Scientist: The starting design is a nanobody against a GIY-YIG nuclease family protein from Bacillota.

Target: MKFKVSFFEERFVDAIGAGIYSISLRTGQGEQLLYIGESVFVLVRCAAHLYEISKGNGYFGFTKDYLGREDITIVFRLIEVEQDKAERVSRETGYVKELEPKMQSGIKDRVKSVEDMISEMTYLLDQE

Starting nanobody: EVQLVESGGGLVQAGGSLRLSCVASGIKRMKPLNAWYRQPPGNERDWVATIEVTVPEYADSVKGRFTVSRDNAKNTLYLQMNSLEPEDTATYYCWDDKYPIWGQGTLVTVSS

Computed backbone of the complex, before any changes:
């Protein structure tokens, strides 16, 4: 595997706790926002996402072939710290509406199949 | 028609500073996922900085020297570049996640 990871960077310590986060695919042709989520333990949740991505079985559309690319970076960002559950869920919904992530119905709601996620990732990479 | 227009490029001596601007027109507001890329002469386009909502991120080569920001009221993305080095010479492009769109680029030349 030769892909790169950006994992919260300067917000790493703030991501230990509760907040709203995003997952993106970055290439030389721009960035594709894949997912926005919330968690009481953002770092732990996102490490689990990264582990599933690393399997190359189509989680968020990532196959082994895509993980072998040297020109991609999987980017994890903390959008906002928010400890109150109701506020956190409300703000997550607002960000999803505003930013329109490409894979949003994948993990949490299980409404998008792995095959559909692979097809969407193929489309995103072919737009280059 | 939606356009991003960069400005603020030019010739500067090493150690100097420049502020790039990117104004969006033809849309009410950029999506709050924006980036700067640069293409050095004869090389591929490289990522420089991203701002998502209010959260910035920088390439290692520019950390501590460059600052990205966005003014939503002016629909404008900025890149403040300090302590410029000859290796920073490139055409700088702004990018917005809407549609997505690229600017036309602004040339920055850093002389020794």
């Amino acid at each position: 595997m030769k892909f790169k990871v950006s994992f919260f960077e300067e917000r790493f310590v703030d991501a230990i706790g509760a907040g709203i986060y995003s997952i993106s695919l970055r290439t030389g042709q721009g960035e594709q926002l894949l997912y926005i989520g919330e968690s009481v333990f953002v770092l732990v949740r996102c490490a689990a996402h990264l582990y599933e991505i690393s399997k190359g079985n189509g989680y968020f559309g990532f196959t082994k072939d895509y993980l072998g690319r040297e020109d991609i970076t999987i980017v994890f960002r903390l959008i906002e710290v928010e400890q109150d559950k109701a506020e956190r869920v409300s703000r997550e919904t607002g960000y999803v509406k505003e930013l329109e992530p490409k894979m949003q119905s994948g993990i949490k709601d299980r409404v998008k199949s792995v095959e559909d996620m692979i097809s969407e990732m193929t489309y995103l990479l072919d737009q280059e | 028609e939606v356009q991003l227009v960069e400005s603020g490029g030019g010739l500067v001596q090493a150690g100097g500073s420049l502020r790039l601007s990117c104004v969006a027109s033809g849309i009410k507001r950029m999506k709050p996922l924006n980036a700067w890329y640069r293409q050095p002469p004869g090389n591929e386009r490289d990522w420089v900085a991203t701002i998502e909502v209010t959260v910035p991120e920088y390439a290692d080569s520019v950390k501590g020297r460059f600052t990205v920001s966005r003014d939503n009221a002016k629909n404008t993305l900025y890149l403040q570049m300090n302590s410029l080095e000859p290796e920073d010479t490139a055409t700088y492009y702004c990018w917005d996640d809407k549609y997505p769109i690229w600017g036309q680029g602004t040339l920055v030349t850093v002389s020794s």

How does it sit?

Colleague: Its CDR2 lies across target strands carrying Ser22, Arg26, Glu31, Arg77 and Ile79, while CDR1 reaches the helix bearing Glu98 and Leu99. The nanobody's Tyr37, Trp95 and Trp102 gather around the target loop at Gly30. Numbering is sequential along each chain, not an antibody scheme. These structures and all effects on binding are predictions, presumably sensible but not measured.

Scientist: With that as the baseline, what about asparagine 34 to alanine, glutamate 52 to leucine and valine 53 to leucine together?

Colleague: Asn34 has no lasting target contact. Glu52 hydrogen-bonds to the target's Ser22, forms a salt bridge with Arg77 and touches Ile79, while Val53 rests on Ile79 and Tyr95. Predicted affinity is essentially unchanged, so the baseline stays. Leu52 meets the target's Arg77 and Leu99, Leu53 keeps Tyr95, and the binder's Lys31 loses its bonds to Leu99 and Glu100. New packing may offset lost polar contacts.

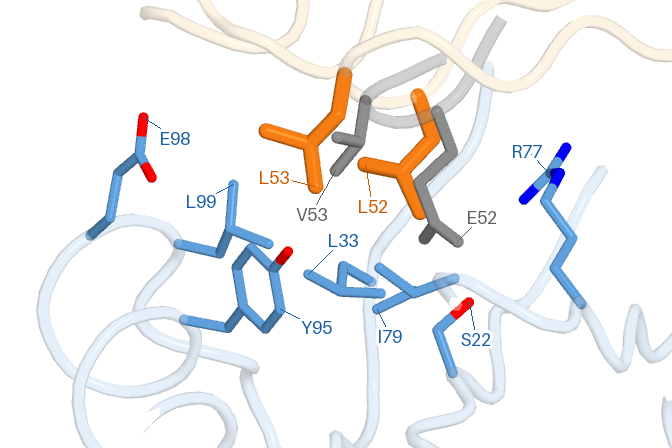
Glutamate 52 and valine 53 to leucine near Arg77, Ile79 and Tyr95, with old side chains gray, new ones orange and target residues blue. The close-ups each come from a single predicted structure, whose polar contacts are dashed; the discussion ignores those that don't recur across predictions.

Scientist: And glutamate 52 to arginine alone?

Colleague: That replaces the acid paired with the target's Arg77. Predicted affinity falls sharply, and no reliable binding arrangement emerges. A long, positive side chain probably crowds and repels Arg77, problems a neutral leucine would avoid.

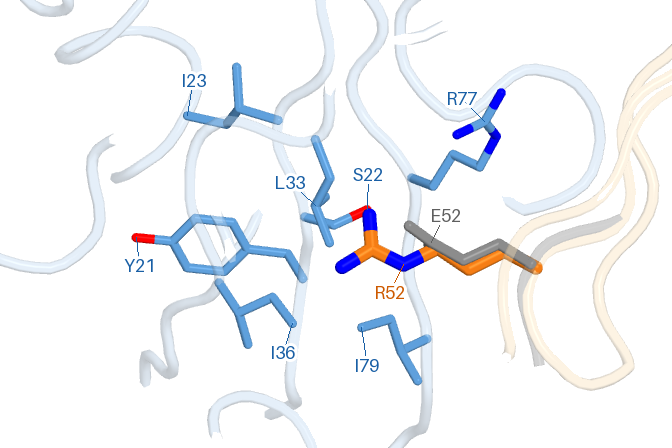
Glutamate 52 to arginine, laid onto the baseline's pose near the target's Ser22, Arg77 and Ile79.

Scientist: What does the binder's leucine 33 to alanine do?

Colleague: This CDR1 leucine only grazes the target's Glu31, Leu33, Arg77 and Leu99. The variant is predicted to bind far more weakly, with its placement uncertain. Such light contacts don't explain that, though the leucine may fill space that supports the loop.

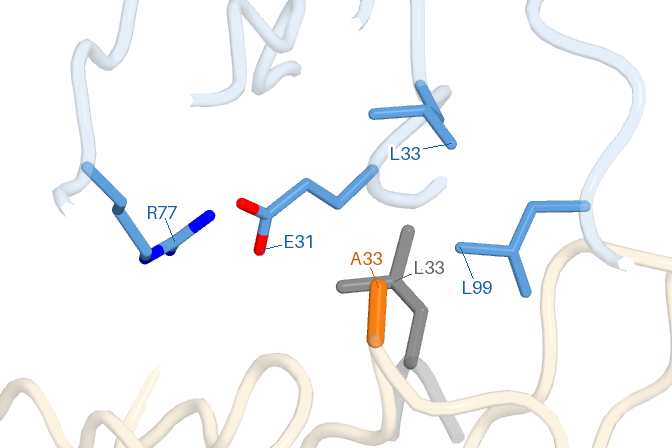
The binder's leucine 33 to alanine, with the target's Glu31, Leu33, Arg77 and Leu99.

Scientist: Suppose we combine proline 32 to tyrosine, leucine 33 to tryptophan and valine 55 to phenylalanine.

Colleague: Pro32 lies against the target's Glu98 and Leu99, its neighbor Leu33 makes light contact, and Val55 sits on the target's Ile79. The combination is expected to hurt badly and gives no dependable complex. The aromatic rings may be too bulky, but no single edit can be blamed.

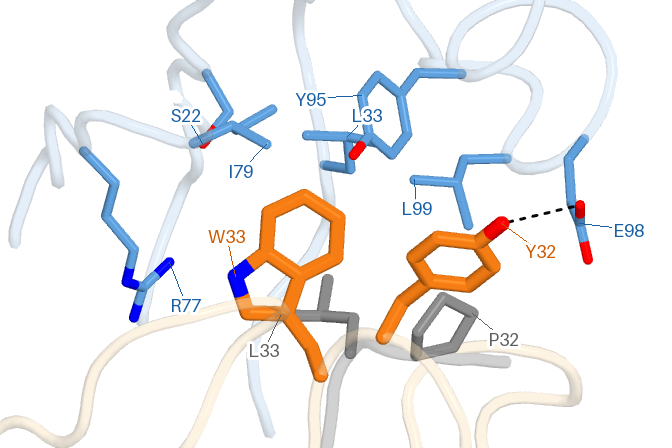
Proline 32 to tyrosine and leucine 33 to tryptophan, near the target's Ile79, Tyr95 and Leu99.

Scientist: How about just proline 32 to leucine?

Colleague: Here only the ring against the target's Glu98 and Leu99 is replaced. Predicted affinity falls. Leu32 keeps Glu98 but loses Leu99, although the binder's Leu33 settles onto the target's Glu31. A larger hydrophobic side chain may fit poorly beside this helix.

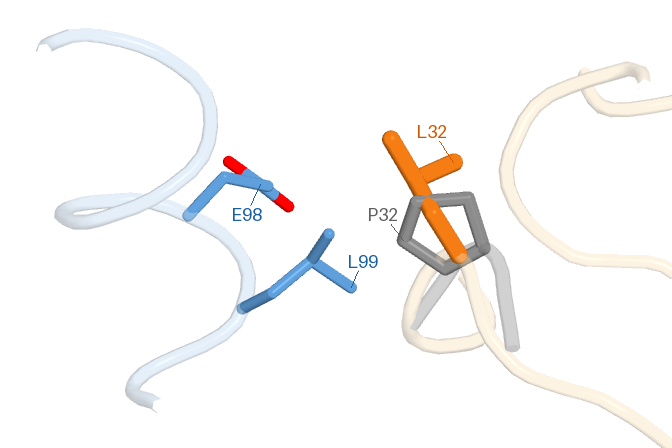
Proline 32 to leucine, beside the target's Glu98 and Leu99.

Scientist: What happens with threonine 50 to aspartate?

Colleague: Thr50, in CDR2, hydrogen-bonds to the target's Glu31 and leans on Arg77. This variant is predicted to bind much more weakly, and its position on the target is unresolved. Aspartate likely loses the hydrogen bond and sets a negative charge against Glu31.

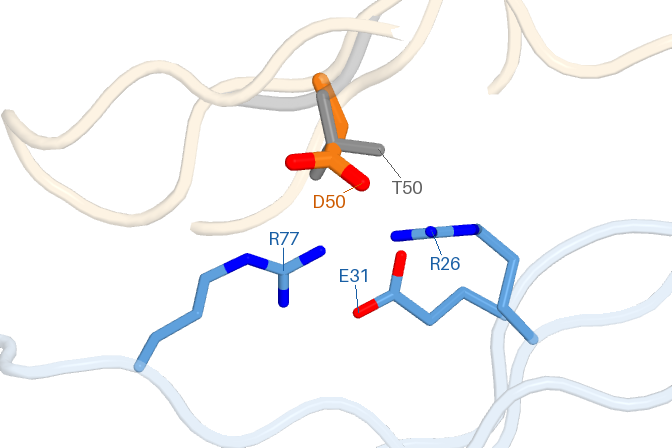
Threonine 50 to aspartate, laid onto the baseline's pose with the target's Arg26, Glu31 and Arg77.

Scientist: And aspartate 97 to glutamate, in CDR3?

Colleague: Asp97 just brushes the target's Glu31 and Leu99. The edit is expected to hurt. Glu97 reaches the target's Gln32 and Leu33, hydrogen-bonding to the latter's backbone, and the binder's Leu33 gains packing. However, the binder's Lys31 loses its salt bridge to Glu100, and Glu52 leaves Ile79. The longer side chain may shift the binder at a net cost.

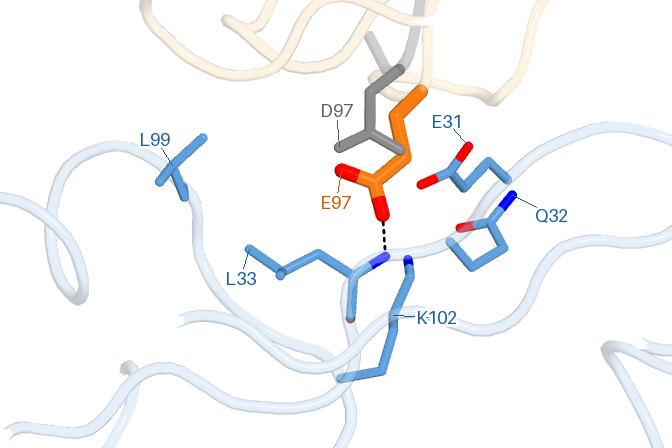
Aspartate 97 to glutamate, near the target's Glu31, Gln32, Leu33 and Leu99.

Scientist: Take leucine 33 to phenylalanine, threonine 50 to asparagine and glutamate 57 to glutamine.

Colleague: The binder's Leu33 and Thr50 both lie by the target's Glu31 and Arg77. Glu57 forms salt bridges with the target's Arg26 and Arg77, hydrogen-bonds to Ser6 and lies against the like-charged Glu9. Predicted affinity falls steeply, leaving no trustworthy arrangement. Glutamine cannot form those salt bridges, but either other edit could be responsible.

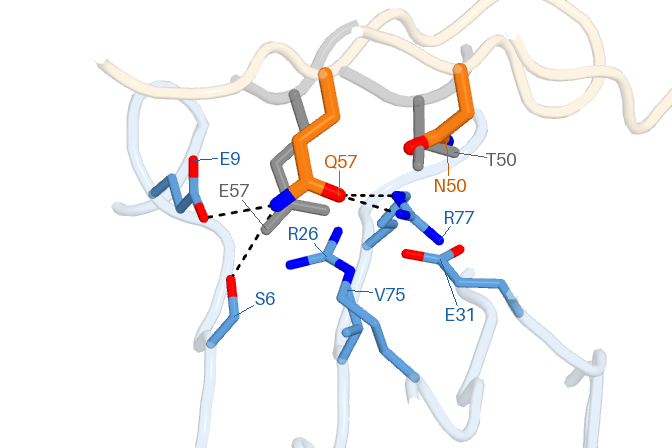
Glutamate 57 to glutamine and threonine 50 to asparagine, near the target's Glu9, Arg26, Glu31 and Arg77.

Scientist: What about leucine 33 to glycine, threonine 50 to methionine and aspartate 97 to glycine?

Colleague: All three original residues touch the target's Glu31, Thr50 through its hydrogen bond. Much weaker binding is predicted, without a clear docking position. Methionine lacks the hydroxyl and the glycines may loosen their loops, though these effects can't be separated.

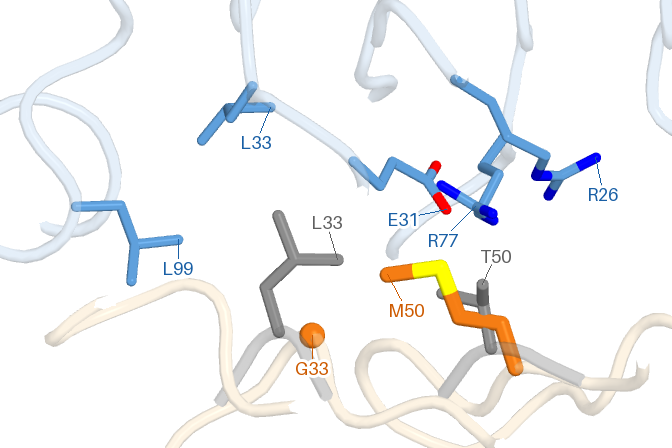
Threonine 50 to methionine and leucine 33 to glycine, near the target's Glu31, Arg77 and Leu99.

Scientist: How does threonine 50 to serine fare?

Colleague: It keeps the hydroxyl that meets the target's Glu31 and removes a methyl group. Predicted affinity falls a long way, and the complex is poorly defined. The methyl may supply packing near Arg77 or hold the hydroxyl in position.

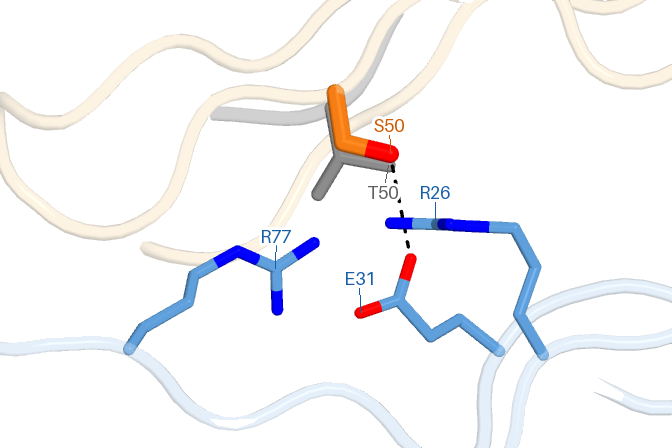
Threonine 50 to serine, with the target's Arg26, Glu31 and Arg77.

Scientist: And threonine 50 to asparagine by itself?

Colleague: An amide replaces the group bonded to the target's Glu31. This is expected to hurt greatly, with no convincing placement. Asparagine can donate hydrogen bonds, so its shape is the likelier problem. This edit alone could account for the earlier combination containing it.

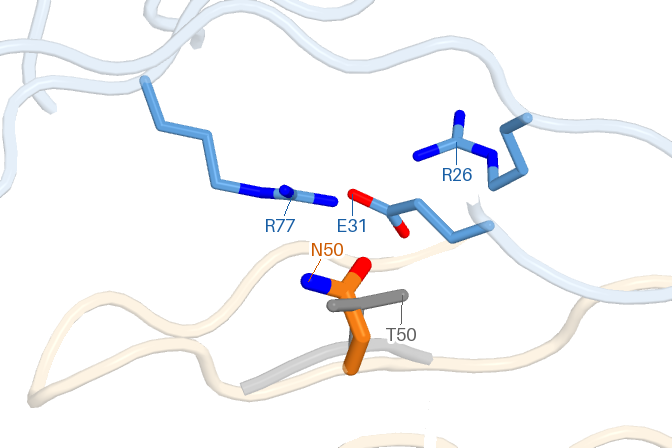
Threonine 50 to asparagine, laid onto the baseline's pose by the target's Arg26, Glu31 and Arg77.

Scientist: Consider threonine 50 to serine with valine 53 to isoleucine and valine 55 to leucine.

Colleague: Thr50 meets the target's Glu31 and Arg77, both valines rest on Ile79, and Val53 also touches Tyr95. The variant is predicted to bind far more weakly and has no settled position. Serine alone does the same, so we learn little about the valine edits, except that they don't rescue it.

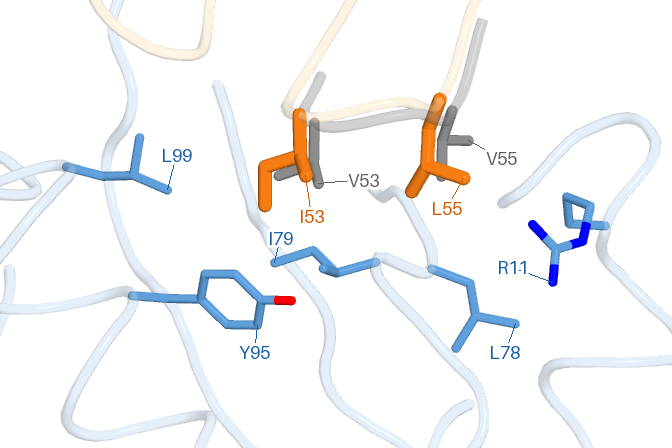
Valine 53 to isoleucine and valine 55 to leucine, near the target's Ile79, Tyr95 and Leu99.

Scientist: What of threonine 50 to tyrosine?

Colleague: That puts a hydroxyl-bearing ring where threonine meets the target's Glu31 and Arg77. Predicted affinity falls heavily, and the binder can't be placed reliably. The ring is probably too large. Together, these substitutions suggest the site needs both threonine's hydroxyl and its compact, branched shape.

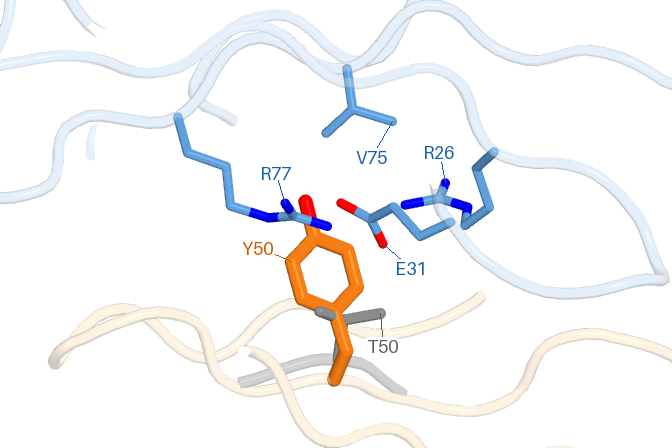
Threonine 50 to tyrosine, laid onto the baseline's pose among the target's Arg26, Glu31, Val75 and Arg77.

Scientist: And glutamate 57 to aspartate?

Colleague: Glu57 pairs with the target's Arg26 and Arg77, bonds to Ser6 and sits close to Glu9. Predicted affinity rises substantially, making this the new baseline. Asp57 keeps the arginine salt bridges but no longer touches Ser6 or Glu9, and the binder's Lys63 gains a salt bridge to Glu10. The shorter acid probably preserves the attraction while escaping repulsion from Glu9.

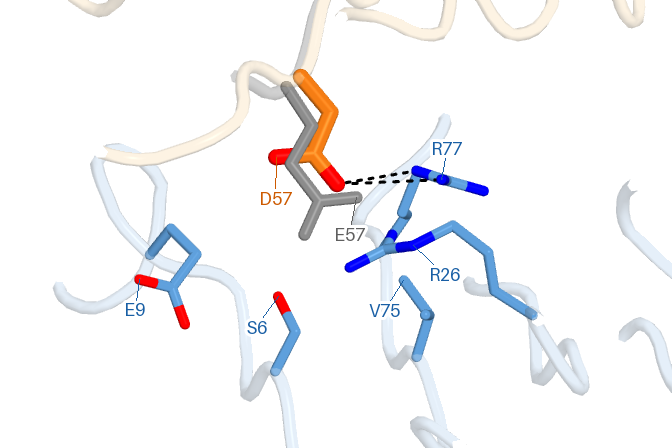
Glutamate 57 to aspartate, with the target's Ser6, Glu9, Arg26 and Arg77.

Scientist: With Asp57 in place, what about proline 32 to glycine, glutamate 52 to leucine and valine 53 to leucine?

Colleague: In this baseline, Pro32 touches the target's Glu98 and Leu99, Glu52 bonds to Ser22 and rests on Arg77 and Ile79, and Val53 meets Ile79 and Tyr95. The variant is predicted to bind more tightly, and all three edits carry forward.

Gly32 hardly reaches the target, but Leu52 packs against the target's Leu33 and Leu53 adds Leu99 to its contacts. The binder's Leu33 gains packing and its Trp95 bonds to the backbone of Glu31, while its Lys31 loses Leu99 and Glu100. Better hydrophobic coverage may explain the gain. The same leucines made no net difference alongside Ala34, so Gly32 or Asp57 may enable them, but nothing isolates that.

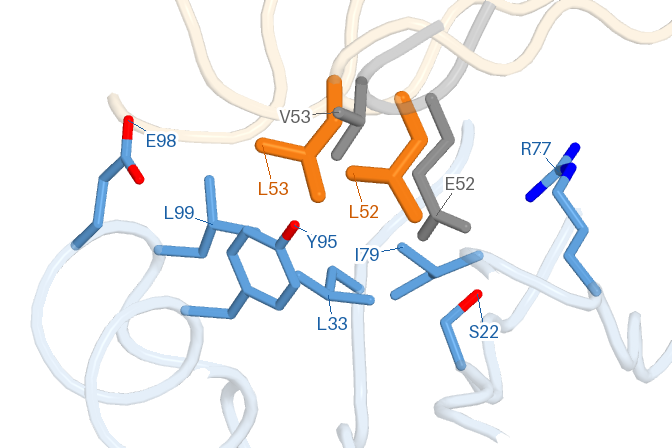
Valine 53 and glutamate 52 to leucine, near the target's Leu33, Ile79, Tyr95 and Leu99.

Scientist: From there, how do glycine 32 to asparagine, leucine 53 to proline and lysine 98 to arginine fare?

Colleague: Gly32 skims the target's Leu99, Leu53 covers Ile79, Tyr95 and Leu99, and Lys98 rests on Leu99 and bonds to its backbone. Predicted affinity holds about level, so the baseline stays. Asn32 and Arg98 make only faint contact, Pro53 loses Leu99, and Asp57 loses Arg26, while Leu52 gains Ile79. These contacts don't readily explain the even result.

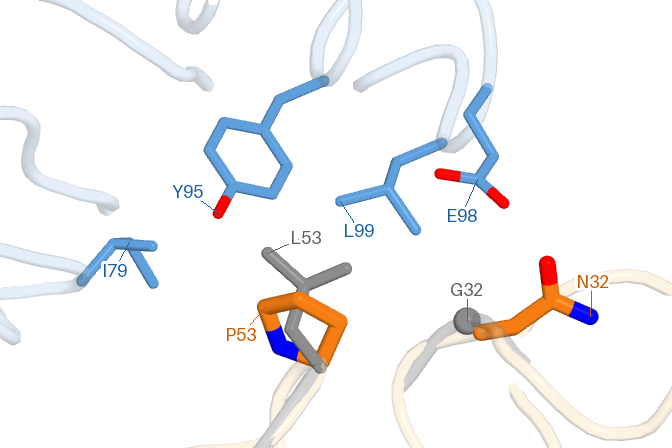
Leucine 53 to proline and glycine 32 to asparagine, near the target's Ile79, Tyr95, Glu98 and Leu99.

Scientist: Which design is best overall, and what does this target want?

Colleague: The best carries Gly32, Leu52, Leu53 and Asp57. It is predicted to bind far more tightly than the start, with a confidently modelled interface.

Final nanobody: EVQLVESGGGLVQAGGSLRLSCVASGIKRMKGLNAWYRQPPGNERDWVATILLTVPDYADSVKGRFTVSRDNAKNTLYLQMNSLEPEDTATYYCWDDKYPIWGQGTLVTVSS

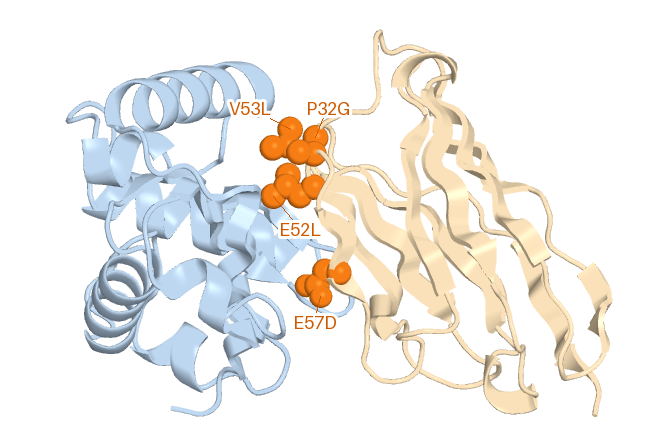
The final complex, with the target pale blue, the binder pale orange and side chains that differ from the start as orange spheres.

Colleague: The predictions favor a short acid at binder position 57, reaching the target's Arg26 and Arg77 while clearing Glu9, and threonine at 50 for Glu31 and Arg77. They favor keeping the binder's Leu33 and, at least together with Gly32, placing leucines at 52 and 53 over the target's hydrophobic Leu33, Ile79, Tyr95 and Leu99. The binder's Tyr37, Trp95 and Trp102 around Gly30, and Trp47 against Arg26, provide persistent aromatic contacts, though none is varied here.

On the binder, the predictions argue against replacing Thr50, even conservatively, and against arginine at 52, alanine at 33, leucine at 32 or a longer acid at 97.